A patch of β-strands lined with threonines, lysines and acidic residues poses an awkward chemical problem. It offers little that is greasy, and its polar groups are already content in water, so a binder has to repay them for any water it displaces. Here the patch belonged to an ATPase from Bacteroidota, possibly just one domain of it, and the binder was a nanobody.

Target sequence: MKNIKSIATALLMFAGITASYAASKTETIKVSGNCSNCEKTIEKAAKGAGADKAKWDEDTKVLTVTYDDQKTSNDAIQKKVAASGYDTEKYVGDEKAYNALHSCCQYDNKKKAK

Starting nanobody: QVQLQESGGGLVQAGGSLRLSCAASRSLDFFAAMNWYRQPPGMQRELVATIFSDGDTNYADSVKGRFTISRDRARNTVYLQMNSLKPEDTGVYYCNAIGRGARSPSEGQYWGQGTQVTVSS

A model of the two together, with the target as the first chain:
Amino acid sequence: MKNIKSIATALLMFAGITASYAASKTETIKVSGNCSNCEKTIEKAAKGAGADKAKWDEDTKVLTVTYDDQKTSNDAIQKKVAASGYDTEKYVGDEKAYNALHSCCQYDNKKKAK
Amino acid sequence: QVQLQESGGGLVQAGGSLRLSCAASRSLDFFAAMNWYRQPPGMQRELVATIFSDGDTNYADSVKGRFTISRDRARNTVYLQMNSLKPEDTGVYYCNAIGRGARSPSEGQYWGQGTQVTVSS
């Protein structure tokens, strides 16, 4: 019975190299915020998650990021921004971090502003 | 309605240069960013360069030092200067623009039809 072991040696396994070629991406993420202090914190968080560039527009609430998908991801960027207290499309901002923001950055008390 | 029109593609030998143009039907101030993408034969489309509304830029590692994105606001045009071209730069190059007002990621993105760049060895 043992002769049918498929030996897919050749097509195998570039999984170790992850078959990924590096692909830079520019994407937008909706991120809550009210003021220029929010801009600095949001952009710093995105860069801290590995984004090469991050520009948050106060008027539109849109964070535009450029990143290498071998270094980071949209999801990782959103998580880091949320950890700094700002709501993103996928994640609610960390309550403790949000409550510690300057008052102009507390854009909404839908969660906890007590 | 926003339209983007690419031009400047063609056939060039390795080591050569090309300049791509992307004319927008609206002021460039309407956009948060403008991008050049490329699609090599049989591969997925990949980002090459970005210019943000404040003039800051970003490049894919594979083109850093060889390609330059720039703009002419008076002509509503974005350029990609491609120097020291290699066969692996071959592909269809697309202009892409991201609008400032986005209710979703796909809303407010605009694409040109693409221009072929072929780099022969």
């Amino acid at each position: 019975m043992k002769n049918i072991k498929s030996i897919a040696t050749a097509l195998l396994m570039f999984a170790g190299i992850t078959a990924s070629y590096a692909a830079s991406k520019t994407e937008t993420i909706k991120v809550s915020g009210n003021c220029s202090n929010c801009e600095k914190t949001i952009e710093k968080a995105a860069k801290g998650a590995g984004a090469d560039k991050a520009k948050w527009d106060e008027d539109t609430k849109v964070l535009t990021v450029t990143y290498d998908d071998q270094k980071t991801s949209n999801d990782a960027i959103q998580k880091k921004v949320a950890a700094s207290g700002y709501d993103t499309e996928k994640y609610v901002g960390d309550e403790k971090a949000y409550n510690a923001l300057h008052s102009c950055c507390q854009y909404d008390n839908k969660k906890k502003a007590k | 309605q926003v339209q983007l029109q690419e031009s400047g593609g063609g056939l060039v030998q390795a080591g050569g240069s090309l300049r791509l143009s992307c004319a927008a039907s609206r002021s460039l101030d309407f956009f948060a960013a403008m991008n050049w993408y490329r699609q090599p034969p049989g591969m997925q489309r990949e980002l090459v360069a970005t210019i943000f509304s404040d003039g800051d830029t970003n490049y894919a590692d594979s083109v850093k030092g060889r390609f330059t994105i720039s703009r002419d606001r008076a002509r509503n045009t974005v350029y990609l200067q491609m120097n020291s071209l290699k066969p692996e730069d071959t592909g269809v190059y697309y202009c892409n623009a991201i609008g400032r007002g986005a209710r979703s990621p796909s809303e407010g993105q605009y694409w040109g039809q693409g221009t072929q760049v072929t780099v022969s060895s």

All structures and binding effects were computed rather than measured. Residues are numbered sequentially along each chain, not by an antibody scheme. Each step tested an edit in the baseline, the best design up to that point.

Tyrosine in place of Gly101, in the nanobody's CDR3, shifted predicted binding favorably. The starting design had no reliably modelled pose, whereas this one settled with its new ring against the target's Thr60. Tyrosine may have supplied a surface to rest on, or steadied a loop that glycine left floppy. The variant became the baseline.

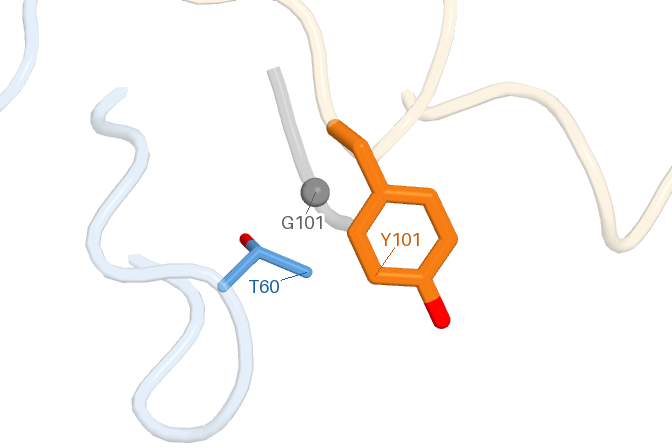
Tyrosine in place of Gly101 near the target's Thr60, with the old side chain gray, the new one orange and target residues blue. In every panel, a dashed line is a polar contact in that particular model; the text follows the consensus of the predictions, so the two can differ.

With glutamate in place of Thr50, in CDR2, the nanobody was predicted to bind less strongly than the baseline. Threonine had hydrogen-bonded to the target's Thr26, and with glutamate no convincing pose emerged. A longer, charged side chain probably could not fit where a small hydroxyl had served. Thr50 stayed.

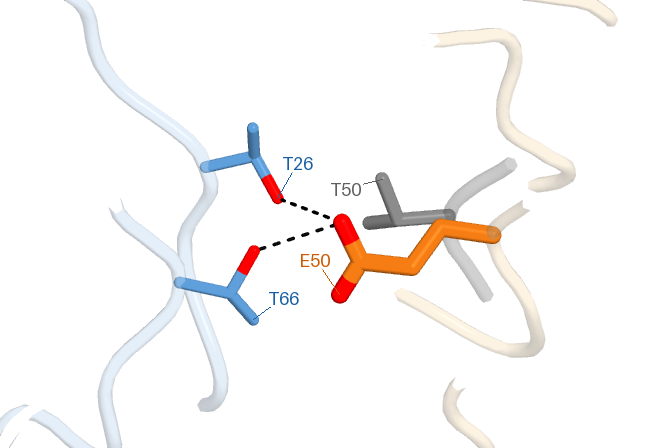
Glutamate in place of Thr50, with the target's Thr26 and Thr66.

The variant with threonine in place of Ser104, in CDR3, behaved in the model much like the baseline. Serine had made no lasting contact, and threonine only grazed the target's Thr28, apparently too little to matter. The edit was not kept.

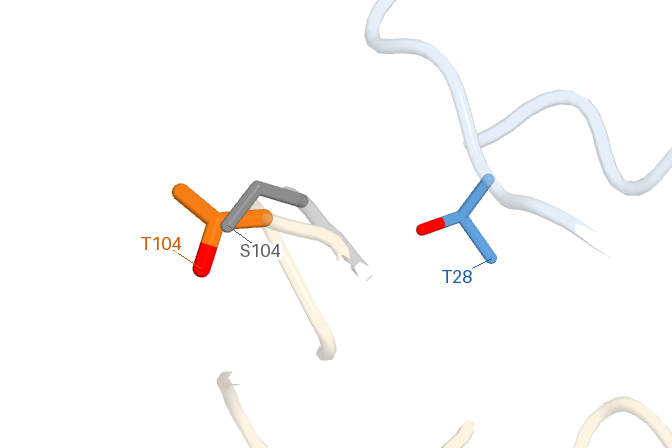
Threonine in place of Ser104, with the target's Thr28.

Glutamate in place of Asp56, in CDR2, shifted predicted binding sharply for the worse. Aspartate had lain against the target's Lys53 and Lys55, forming salt bridges with both, while the variant had no dependable pose. Since the charge was unchanged, the extra methylene was the likely trouble. Asp56 remained.

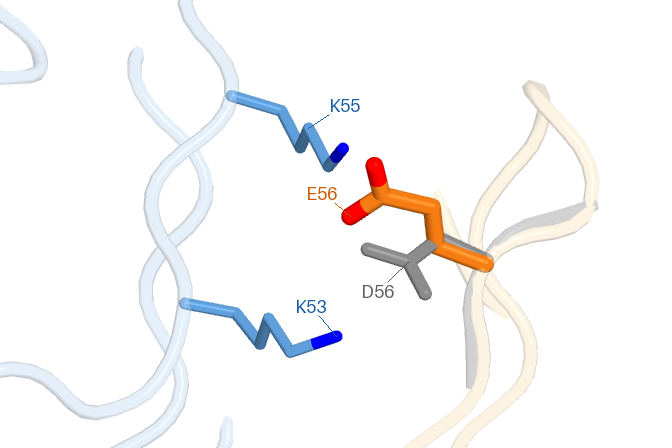
Glutamate in place of Asp56, laid onto the earlier design's pose, with the target's Lys53 and Lys55.

Lysine in place of Arg100, in CDR3, gave a variant expected to bind about as strongly as the baseline. Arginine had formed a salt bridge with the target's Asp57 and met Thr60 through packing and a backbone hydrogen bond. Lysine merely brushed Thr60 and Val62. Those losses cost surprisingly little, which suggests the contacts were dispensable, but arginine was retained.

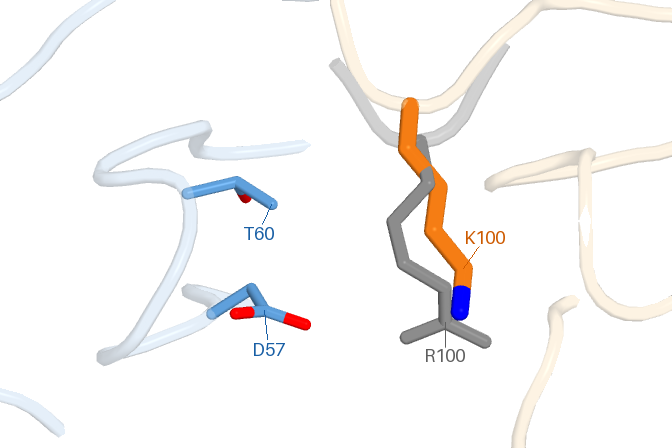
Lysine in place of Arg100, with the target's Asp57 and Thr60.

The variant with leucine in place of Ile98, also in CDR3, behaved as a greatly improved binder in the model. Isoleucine had packed against the target's Thr26 alone, but leucine, which branches one carbon farther from the backbone, covered Thr26, Glu27 and Thr28.

The surrounding interface adjusted too. The nanobody's Asn35 and Thr50 now packed against the target's Thr26, and framework residue Tyr37 hydrogen-bonded to that threonine's backbone. Meanwhile, the nanobody's Asp56 lost its packing and Thr57 its backbone hydrogen bond with the target's Lys53, and its Arg100 lost the backbone hydrogen bond to the target's Thr60. Leucine's shape seems to have allowed closer seating on the threonine-bearing strand, and this design became the baseline.

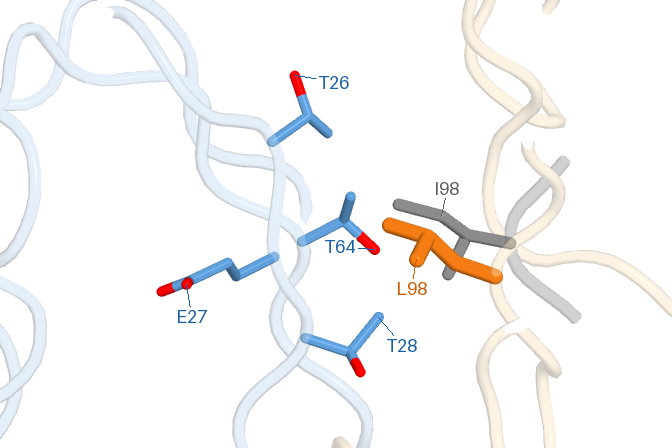
Leucine in place of Ile98, with the target's Thr26, Glu27, Thr28 and Thr64.

Histidine in place of Asn35, in CDR1, shifted computed binding strongly in the unfavorable direction. Asparagine had rested against the target's Thr26, and with histidine the model found no pose it could trust. The ring may have been too bulky for this spot, and the edit was dropped.

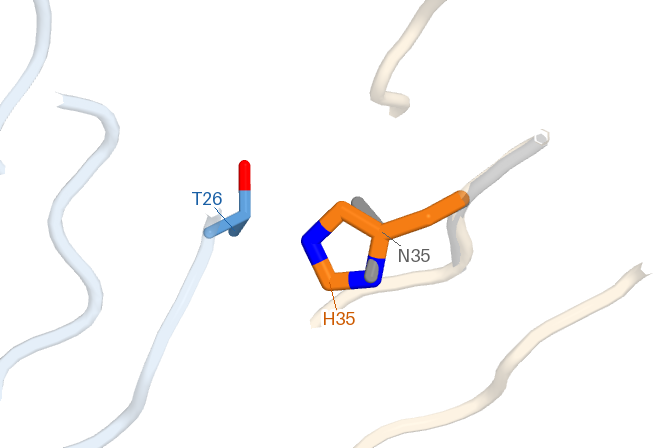
Histidine in place of Asn35, laid onto the earlier design's pose, with the target's Thr26.

With aspartate in place of Phe30, also in CDR1, predicted binding was about as strong as the baseline's. Neither residue held a contact with the target, which probably explains why so drastic a chemical change went unnoticed. The baseline stood.

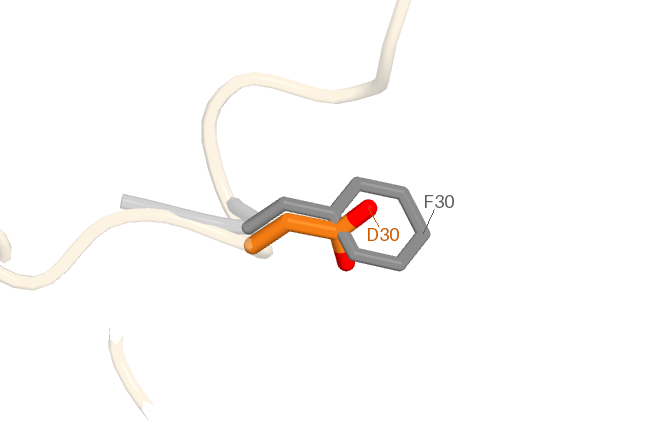
Aspartate in place of Phe30, with no target residue close enough to draw.

The variant with glycine in place of Asn58, in CDR2, was modelled as a weaker binder. Asparagine had leaned on the target's Lys53, and glycine, having no side chain, made no persistent contact. Losing that bit of buried surface was the plausible cost, so the edit was set aside.

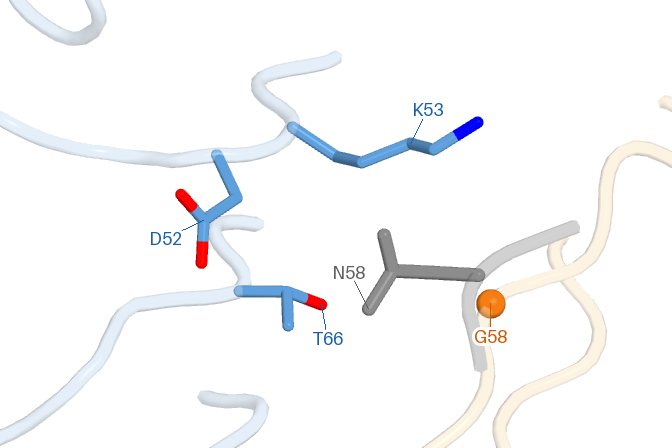
Glycine in place of Asn58, with the target's Asp52, Lys53 and Thr66.

Lysine in place of Asn35, back in CDR1, moved predicted binding far below the baseline. As with histidine, asparagine's packing against the target's Thr26 gave way to an uncertain pose. Both replacements are larger than asparagine, pointing to a shortage of room. Asn35 stayed.

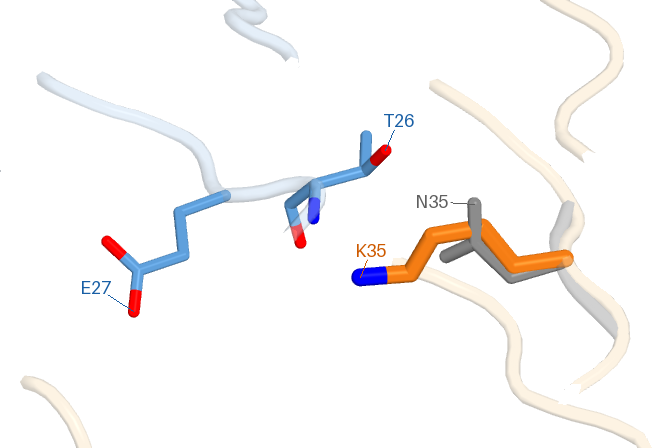
Lysine in place of Asn35, laid onto the earlier design's pose, with the target's Thr26 and Glu27.

Histidine in place of Gly99, in CDR3, yielded a variant computed to bind about as well as the baseline. Both residues only skimmed the target's Thr28. Elsewhere, the nanobody's Ala102 gained packing against the target's Lys30, while its Asn35 lost packing against the target's Thr26, changes that may have offset each other. Glycine was kept.

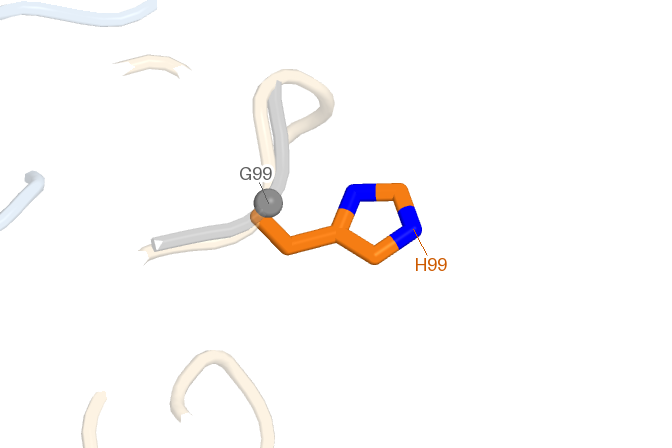
Histidine in place of Gly99, with no target residue close enough to draw.

Glutamate in place of Asp56, now tried in the Leu98 baseline, produced a badly compromised binder in the model. This time there was a pose, and glutamate matched aspartate's salt bridges to the target's Lys53 and Lys55 and its packing on Lys55. The contacts therefore do not explain the decline, though both attempts suggest that length matters here. Aspartate stayed.

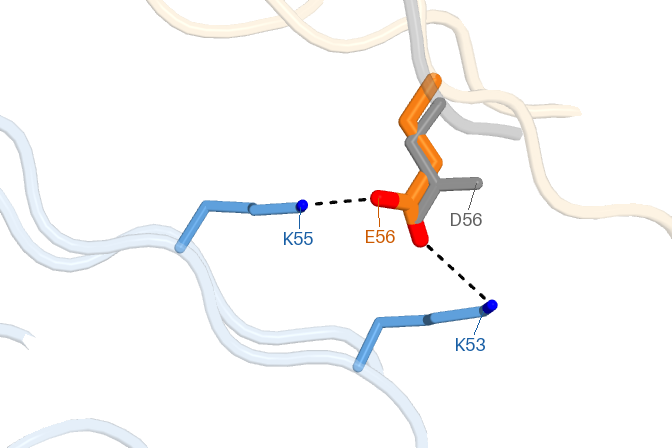
Glutamate in place of Asp56, with the target's Lys53 and Lys55.

Tryptophan in place of Phe52, in CDR2, shifted predicted binding steeply downward. Phenylalanine had nestled against the target's Lys53, Lys55 and Thr64, whose hydrocarbon portions can make a good bed for a ring. With tryptophan, no credible pose remained, perhaps because the double ring overfilled the space. Phe52 was retained.

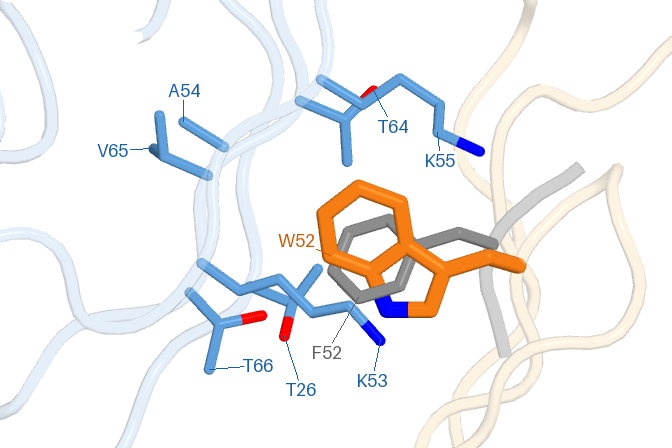
Tryptophan in place of Phe52, with target residues including Lys53, Lys55 and Thr64.

With isoleucine in place of Arg103, in CDR3, the nanobody was expected to bind about as strongly as before. Arginine had only just reached the target's Lys30, and isoleucine made no steady contact. There was apparently little to lose, and the baseline was unchanged.

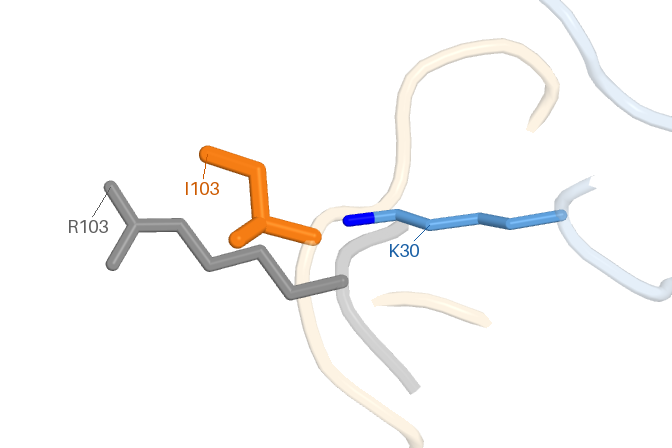
Isoleucine in place of Arg103, with the target's Lys30.

The variant with phenylalanine in place of Asn58, in CDR2, behaved as an improved binder in the model. Where asparagine had packed only against the target's Lys53, the ring spread across Ser24, Asp52, Lys53 and Thr66. The nanobody's Arg100 also regained its backbone hydrogen bond to the target's Thr60, and its Pro105 came to rest on the target's Glu89. Together with the glycine result, this suggests that the position rewards covering more surface. The variant became the baseline.

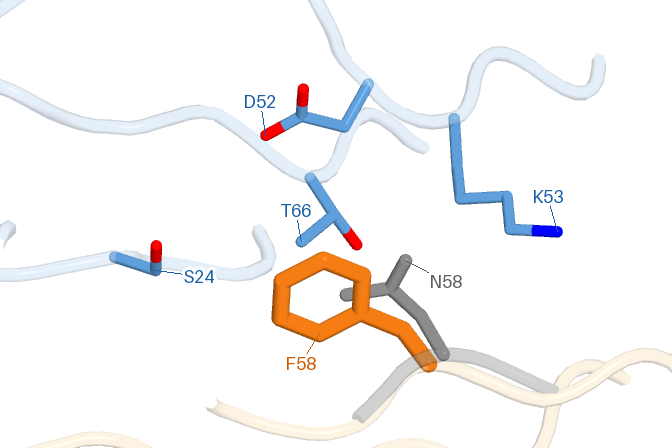
Phenylalanine in place of Asn58, with the target's Ser24, Asp52, Lys53 and Thr66.

Lysine in place of Arg103, in CDR3, left predicted binding about where it was. Arginine had no stable contact in this baseline, and lysine just grazed the target's Lys30. The nanobody's Met43 and Arg100 lost their packing against the target's Tyr21 and Thr60, respectively, without evident cost. Position 103 again looked peripheral, and arginine stayed.

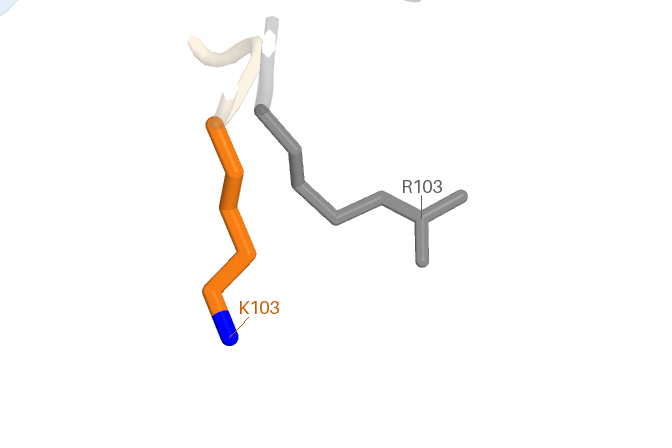
Lysine in place of Arg103, with no target residue close enough to draw.

Tyrosine in place of Ala102, in CDR3, gave a variant predicted to bind about as strongly as the baseline. Alanine had scarcely reached the target's Lys30. Tyrosine packed against the target's Thr28, Lys30 and Val62, and hydrogen-bonded to Thr28, Glu89 and the backbone of Thr28 and Ile29, while the nanobody's Arg100 lost its backbone hydrogen bond to the target's Thr60. The contacts alone do not explain the lack of gain, though new hydrogen bonds may only replace those made with water. The edit was not kept.

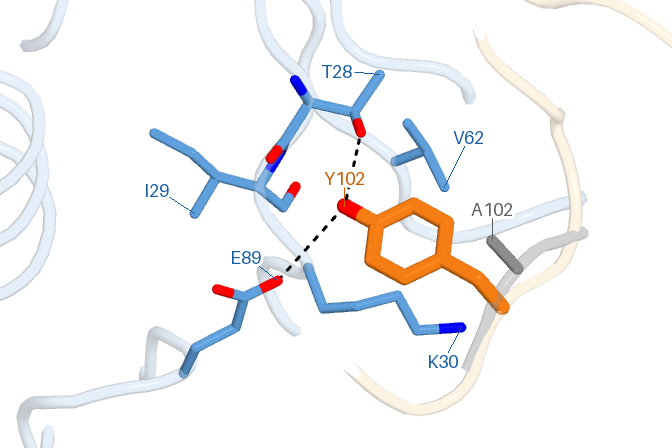
Tyrosine in place of Ala102, with the target's Thr28, Ile29, Lys30, Val62 and Glu89.

The best design overall thus carried Tyr101, Leu98 and Phe58. It had a confidently modelled interface and far better predicted binding than the start.

Final nanobody: QVQLQESGGGLVQAGGSLRLSCAASRSLDFFAAMNWYRQPPGMQRELVATIFSDGDTFYADSVKGRFTISRDRARNTVYLQMNSLKPEDTGVYYCNALGRYARSPSEGQYWGQGTQVTVSS

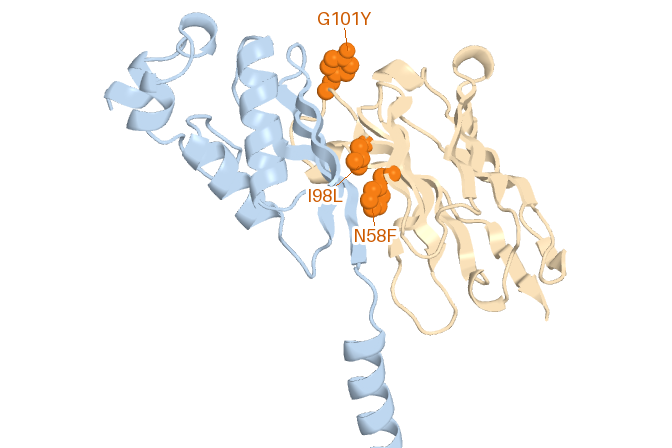
The final complex, with the target pale blue, the nanobody pale orange and side chains that differ from the start as orange spheres.

The predictions favor a binder that fits closely around the target's Thr26, with leucine at nanobody position 98 lying along the strand and compact, neutral polar residues at 35 and 50. Around the target's Lys53 and Lys55, they favor phenylalanines at nanobody positions 52 and 58 and a short aspartate at 56. Tyrosine at 101 adds a ring against the target's Thr60. The edits tried at nanobody positions 30, 99, 100 and 102 to 104 made little difference, even when they added contacts. What the predictions disfavor is removing the side chain at 58, or adding bulk or length at 35, 50, 52 and 56, even when the charge or aromatic character is preserved.